# Fitting a nanobody to the β-strand face of a DUF5067 protein

The surface covered by the binder consisted mostly of β-strands, with leucines, alanines and tyrosines lying among several acidic residues and a lysine. It belonged to the target, a DUF5067 domain-containing protein from Eubacteriales. The binder was a nanobody, whose framework supports three variable loops, CDR1 to CDR3.

Target sequence: MVPGVDTGYDATGEEVYRNNGLRIVAKTILEDSSEYSSDMYVLMLAENTSGRTLTIDDTYDSLSVNGYMTDYSFYSAELADGESAALEIRLQESSLEENQIASVSDISEIEVGFEIKADRDIIDEPTVLIQFDS

Starting binder sequence: ELQLVESGGGLVQAGGSLTVSCAASGFTFSDGSTGWSRQAPGKERELVAYIFRGGITYYEDTVKGRFTISRDNAKNTLYLQMNSLKPEDTAMYYCARYDIGETSRSYWGQGTQVTVSG

The predicted pose of the binder on its target:
Amino acid sequence: MVPGVDTGYDATGEEVYRNNGLRIVAKTILEDSSEYSSDMYVLMLAENTSGRTLTIDDTYDSLSVNGYMTDYSFYSAELADGESAALEIRLQESSLEENQIASVSDISEIEVGFEIKADRDIIDEPTVLIQFDS
Amino acid sequence: ELQLVESGGGLVQAGGSLTVSCAASGFTFSDGSTGWSRQAPGKERELVAYIFRGGITYYEDTVKGRFTISRDNAKNTLYLQMNSLKPEDTAMYYCARYDIGETSRSYWGQGTQVTVSG
């Protein structure tokens, strides 16, 4: 059974952040093509080699697609030293439609802010840029 | 207490098949996104396959068409069916789980070794 088959546009493992012993790679962006949803999902991989536990949070309302602020959801991730984890950003269909984005191929870039924390202290607040060739 | 236990690894000939499993206790797989990663000796850990909360699947290019990720919500178990195995697939395989409440944490087990000979 293959509901919501991935027909996405691959970002092919582009590194978008490397600092503080944390590496983040954008893996792909996929559209949910099921009859229940047309939300889009950005999948990233984070790898923590810092020697300590890191938490990755998004910066509030920081995401844009093609320069337009876009509604999204993100779940914070906590990574012990040596762990890798998937990061997931869900782009809401209604917000994409308001900005005239109908498919993954319409997306040229995504920009999003993160807060990187160690022991509750923010150690970095990067803006991550994901660019797509179309 | 949250626990992930991988099993089903072993030695298999190139071209063969193997299924690895990940049993969860203390949480349910259906509440979030889960996936499989692997780490070969001397290599970085890499994502292999992933199921998003909505059921969409993602596969790394090196395994597309050969590997299938699935979950059985009734048994609270995640599977990775591996076909057409190659020596390059030799690695420790780990399952991971995200999303508990409002803040996700990555959880992973001890891993299960898959060794492909030939």

Residues are numbered sequentially along each chain, not by an antibody scheme. Every mutation was made in the binder and judged against the reference, the best design up to that point. All structures and outcomes were computed rather than measured, and real binding may differ.

## Trial 1: T34S

The complex formed by the target and the binder bearing T34S was predicted to be tighter than the starting one. Neither threonine nor serine at this CDR1 position touched the target consistently. The binder shifted on the surface, so removing the methyl group may have acted indirectly. T34S was carried forward.

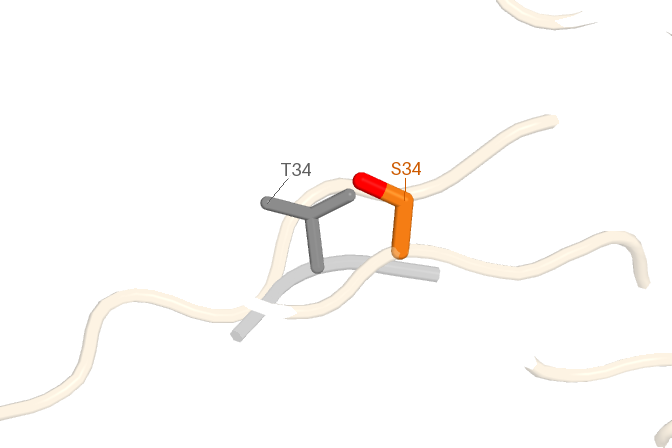
T34S, with the old side chain in gray and the new in orange; target residues, blue in close-ups, were too distant to draw here. These views use one predicted model apiece and draw its polar contacts as dashes; the text goes by what most predictions agree on, which may be fewer bonds.

## Trial 2: T57A, I100Y and S104R

According to the prediction, T57A, I100Y and S104R together made the binder better at holding the target. In CDR3, Ile100 had rested against target Tyr75. Tyr100 kept that contact, reached target Glu88, and hydrogen-bonded to both Glu88 and the backbone of target Ala86, as an isoleucine side chain cannot.

Nearby, Arg104 traded the serine's hydrogen bond to the backbone of target Ser76 for packing against Ser76 and Ala77, while preserving a backbone pairing with target Glu78. Position 57, in CDR2, only grazed target Leu30 before and after. No single mutation could be credited, and all three entered the reference.

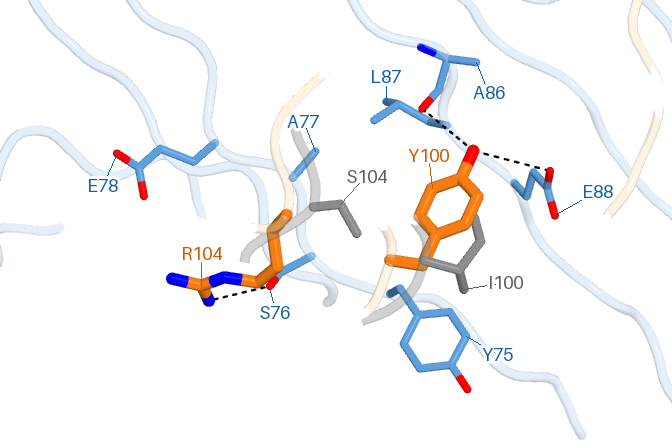
S104R and I100Y beside target Tyr75 to Glu78 and Ala86 to Glu88.

## Trial 3: S106E

With S106E, the predicted affinity of the binder for the target fell sharply. Ser106, in CDR3, had hydrogen-bonded to the backbone of target Ser84. The longer glutamate instead lay against target Ala85 and bonded to the backbone of Ala86. The binder moved, Arg104 lost its contacts with target Ser76 and Glu78, and Arg105 no longer packed against Glu78. Accommodating the glutamate apparently disturbed the rest of the loop, and the reference was retained.

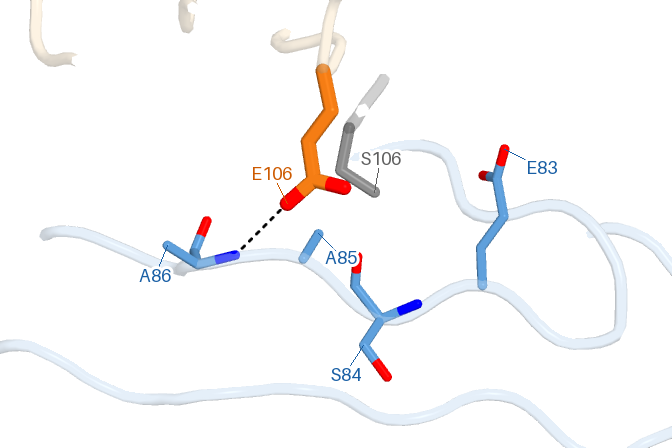
S106E beside target Glu83, Ser84, Ala85 and Ala86.

## Trial 4: S33N, Y58Q and Y98L

Our model estimated that S33N, Y58Q and Y98L together greatly diminished binding. Ser33 (CDR1) had hydrogen-bonded to target Glu88, Tyr58 (CDR2) had covered target Thr28, Leu30 and Leu43, and Tyr98 (CDR3) had lain over target Ala85 and Ala86. The variant could not be placed reliably, so its contacts were unknown. Loss of aromatic packing was a plausible cause, but the mutations could not be judged separately, and none was kept.

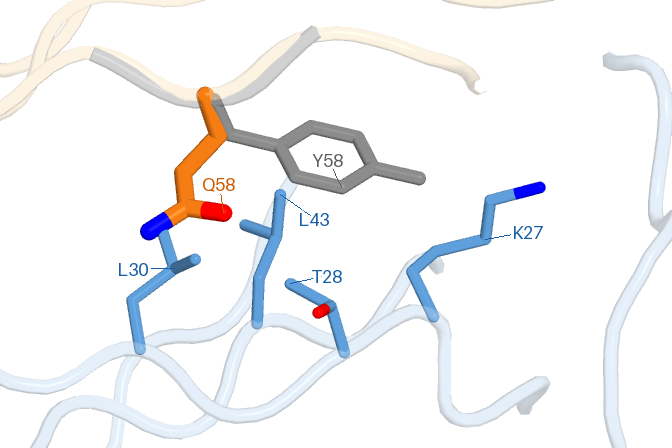
Y58Q, laid onto the earlier design's pose, near target Lys27, Thr28, Leu30 and Leu43.

## Trial 5: F52Y

The F52Y variant's computed affinity for the target decreased steeply. Phe52, in CDR2, had nestled among target Leu30, Tyr41 and Glu88, whereas the tyrosine variant had no dependable placement. Tyrosine adds only a hydroxyl, which suggested that the site lacked either room or a partner for that polar group. Phe52 stayed.

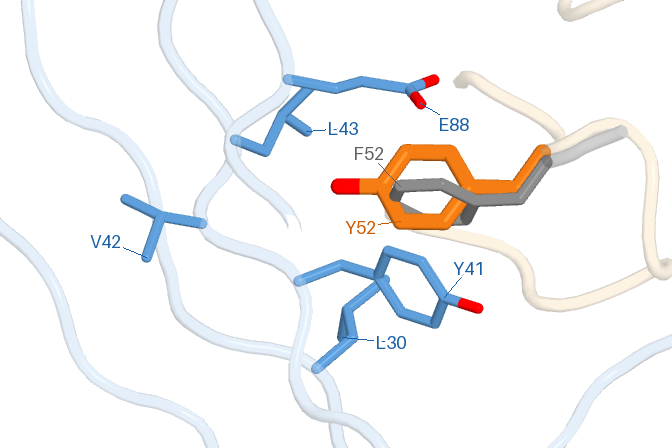
F52Y among target Leu30, Tyr41, Leu43 and Glu88.

## Trial 6: S33N

The complex with the binder bearing S33N was expected to be looser than that with the reference. Asn33 preserved the hydrogen bond to target Glu88 and added packing against it. The binder shifted, and its framework Glu44 formed salt bridges with target Arg18 and Arg23. These gains did not explain the decline, although the larger side chain may have displaced the binder from a better fit. Ser33 was retained.

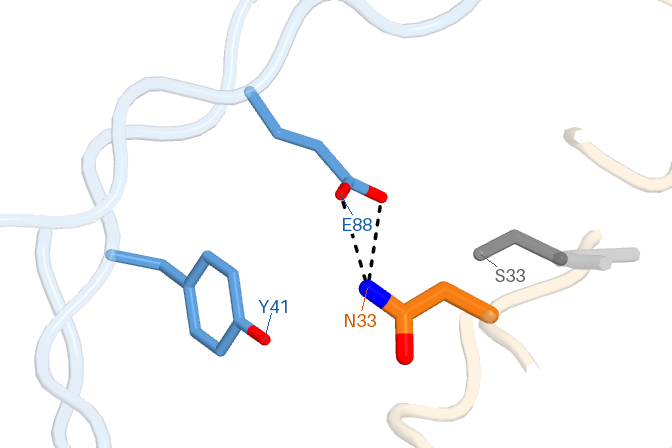
S33N near target Tyr41 and Glu88.

## Trial 7: S34W

According to the prediction, S34W improved the binder's hold on the target. Like serine, Trp34 made no lasting contact with it. The changes appeared in CDR3, where Thr103 settled against target Ala77 and Glu78, and Arg104 exchanged its packing against target Ser76 for a hydrogen bond between their backbones. The bulky ring may have supported that loop from within the nanobody. This variant became the reference.

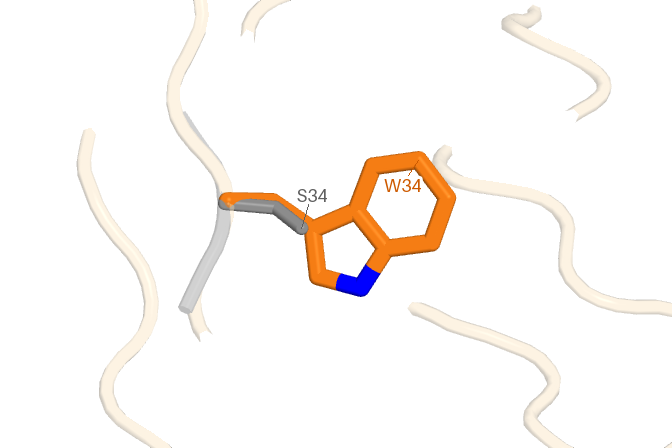
S34W, with no target residue near enough to be drawn.

## Trial 8: F52L, R105Y and S106E

With F52L, R105Y and S106E, the modelled affinity fell far below that of the reference. Leu52 did not reach target Leu43 as phenylalanine had. Arg105 had packed against target Glu78 and formed a salt bridge with it, whereas the uncharged Tyr105 merely brushed target Ala86. Glu106 lost the serine's contacts with target Glu83 and Ala85.

The binder also shifted, separating its Leu47 from target Leu45 and bringing its Arg53 near the similarly charged target Arg90. Any of these changes could have contributed, and the set was discarded.

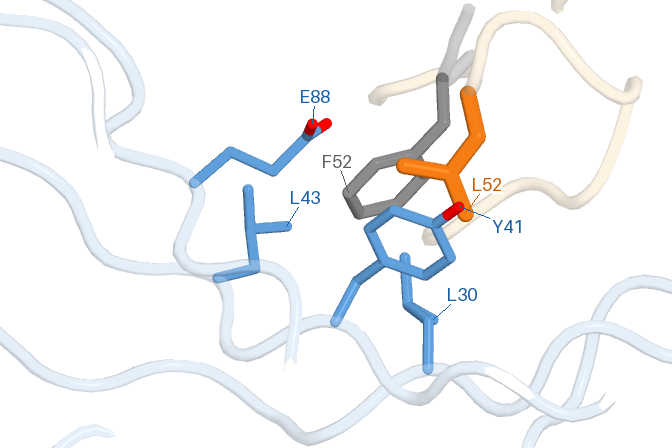
F52L among target Leu30, Tyr41, Leu43 and Glu88.

## Trial 9: Y98M

Our model estimated that Y98M weakened binding severely. Tyr98 had spanned target Ala85 and Ala86, but methionine touched only Ala86. Binder Arg104 also lost its backbone pairing with target Glu78 and its salt bridge to target Glu88, while Ser106 lost its hydrogen bond to target Glu83. Alanines leave a low surface suited to a flat ring, and this ring may also have steadied CDR3. Tyr98 stayed.

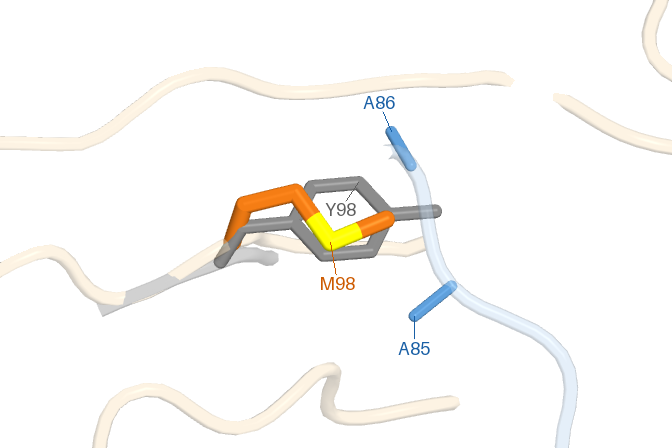
Y98M beside target Ala85 and Ala86.

## Trial 10: S106E

The S106E variant's predicted affinity, now with Trp34 present, decreased. Glu106 still lay against target Ala85 and bonded to its backbone, but the serine's hydrogen bond to target Glu83 was gone. Framework Trp108 also let go of target Ser84. The penalty was milder than in trial 3, and both results were consistent with a long, acidic side chain fitting poorly near target Glu83. The mutation was dropped.

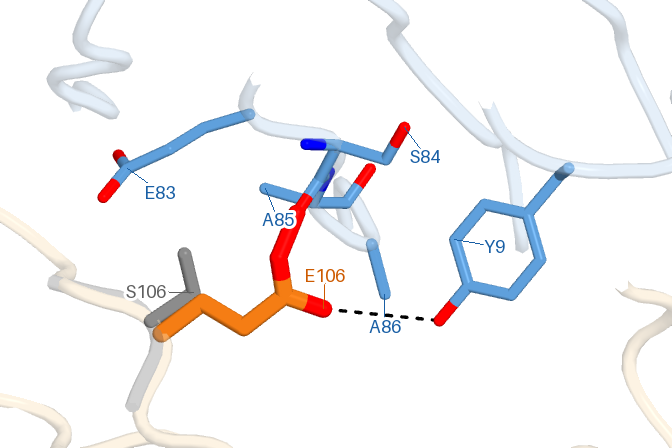
S106E with target Tyr9 and Glu83 to Ala86.

## Trial 11: Y98S

The complex formed by the binder bearing Y98S was modelled as looser than the reference complex. Ser98 fell short of target Ala85 and Ala86. Binder Ser106 lost contact with target Glu83 and Ala85, as did Thr103 with target Glu78, although Ile56 gained contact with target Glu31. Removing the ring again seemed to unsettle CDR3, but the contacts did not explain why serine cost less than methionine. The reference stood.

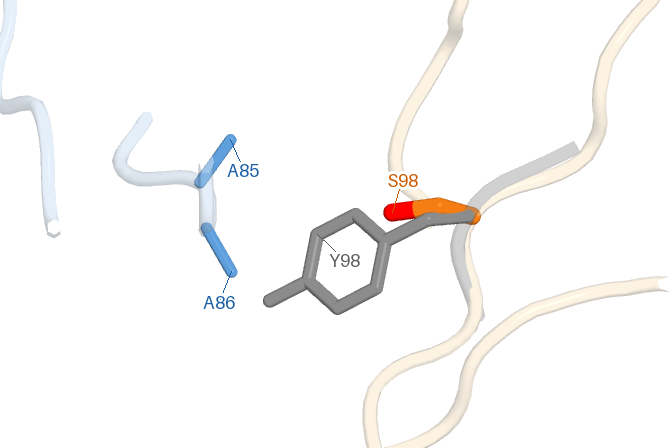
Y98S beside target Ala85 and Ala86.

## Trial 12: A57T, G101S and R104S

According to the prediction, A57T, G101S and R104S made the binder worse at holding the target. Position 57 still only grazed target Leu30, and Ser101 lost the glycine's faint contact with target Tyr75. Ser104 remained bonded to the backbone of target Ser76 and Glu78, but lacked the arginine's packing against Ala77 and Glu88 and its salt bridge to Glu88. Losing that charge pair was a reasonable explanation, though it was not tested alone. None of the mutations was adopted.

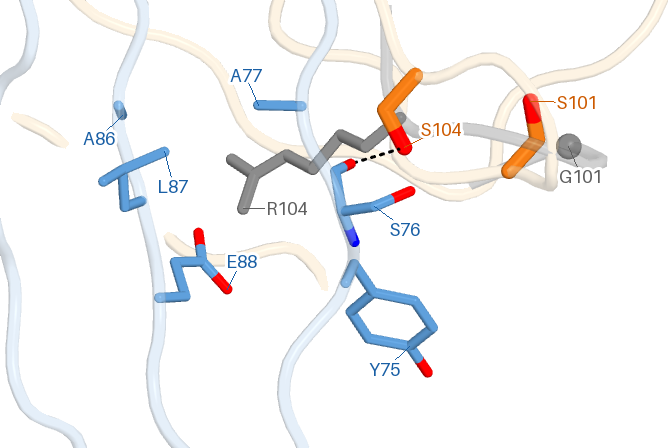
R104S and G101S near target Tyr75 to Ala77 and Ala86 to Glu88.

## Trial 13: F52L

With F52L alone, the computed affinity dropped sharply. Leucine still touched target Leu30, Tyr41 and Glu88 but missed Leu43. The binder shifted, its Thr103 leaving target Ala77 and its Ser106 losing the bond to target Glu83. Hydrophobic character was apparently insufficient without the ring's shape and reach, and this mutation could have accounted for much of the loss in trial 8. Phe52 was kept.

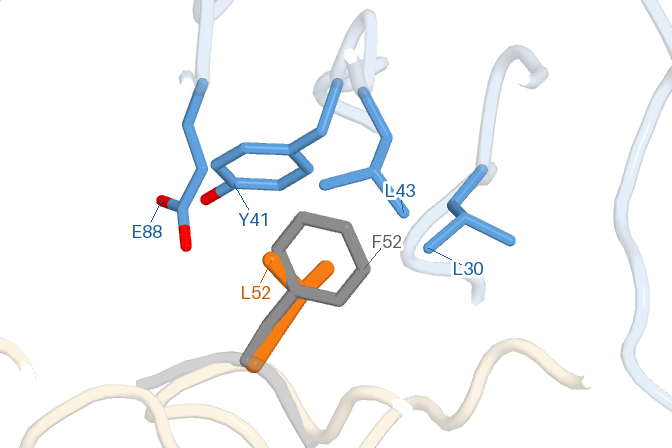
F52L with target Leu30, Tyr41, Leu43 and Glu88.

## Trial 14: A57T, Y100V and R104S

Our model estimated that A57T, Y100V and R104S greatly reduced binding. Thr57 stayed marginal, Val100 still touched target Tyr75, and Ser104 kept the backbone pairing with target Ser76 and Glu78. However, positions 100 and 104 both lost their hold on target Glu88. The loss exceeded that in trial 12, which shared A57T and R104S, pointing to a role for Tyr100 without isolating it. The reference was unchanged.

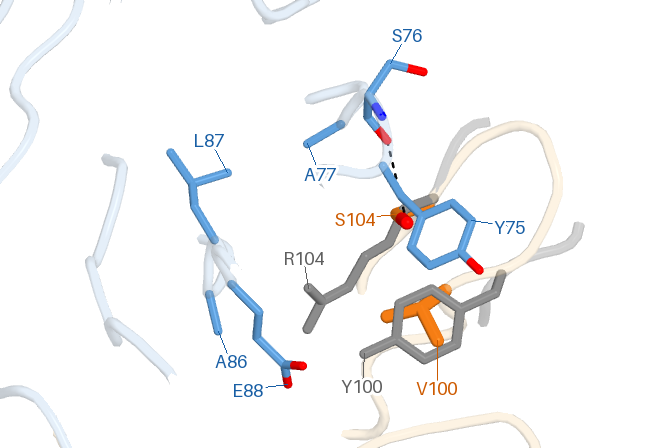
R104S and Y100V near target Tyr75 to Ala77 and Ala86 to Glu88.

## Trial 15: F52A

The F52A variant's expected affinity decreased greatly. Alanine only skimmed target Leu30 and Glu88 and no longer reached Tyr41 or Leu43. The binder moved, and its Thr103 and Arg104 lost packing as well. Together with the leucine and tyrosine results, this implied a site closely matched to phenylalanine. The mutation was rejected.

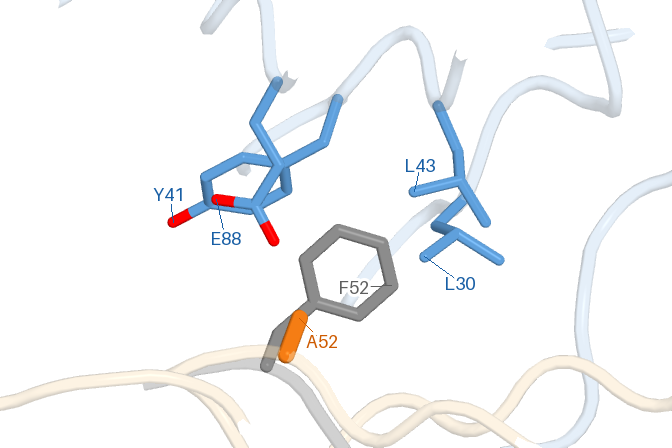
F52A among target Leu30, Tyr41, Leu43 and Glu88.

## What the target wants from a binder

The best design came from trial 7 and differed from the start by T34W, T57A, I100Y and S104R. It was predicted to bind far better than the starting nanobody, with a confidently modelled interface.

Final binder sequence: ELQLVESGGGLVQAGGSLTVSCAASGFTFSDGSWGWSRQAPGKERELVAYIFRGGIAYYEDTVKGRFTISRDNAKNTLYLQMNSLKPEDTAMYYCARYDYGETRRSYWGQGTQVTVSG

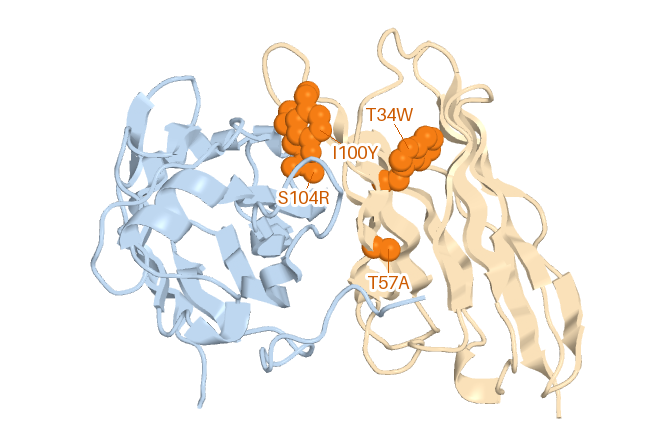
The whole final complex, with the target pale blue, the binder pale orange and the side chains that differ from the start as orange spheres.

The predictions favored aromatic rings over the target's nonpolar patches. The clearest cases were binder Phe52 against target Leu30, Tyr41 and Leu43, and binder Tyr98 over target Ala85 and Ala86. Binder Tyr50 and Tyr58 extended this cover, but neither was tested alone.

They also favored surrounding target Glu88 with hydrogen-bond donors and a positive charge, supplied by binder Ser33, Tyr50, Tyr100 and Arg104, although the last two were only ever changed in combination with other residues. In the preferred design, the backbone of Arg104 paired with target Ser76 and Glu78, Arg105 matched the charge of Glu78, and the small, neutral Ser106 bonded to target Glu83. Tryptophan was preferred at position 34 despite making no steady contact.

The predictions disfavored tyrosine, leucine or alanine at binder position 52, methionine or serine at 98, asparagine at 33 and glutamate at 106.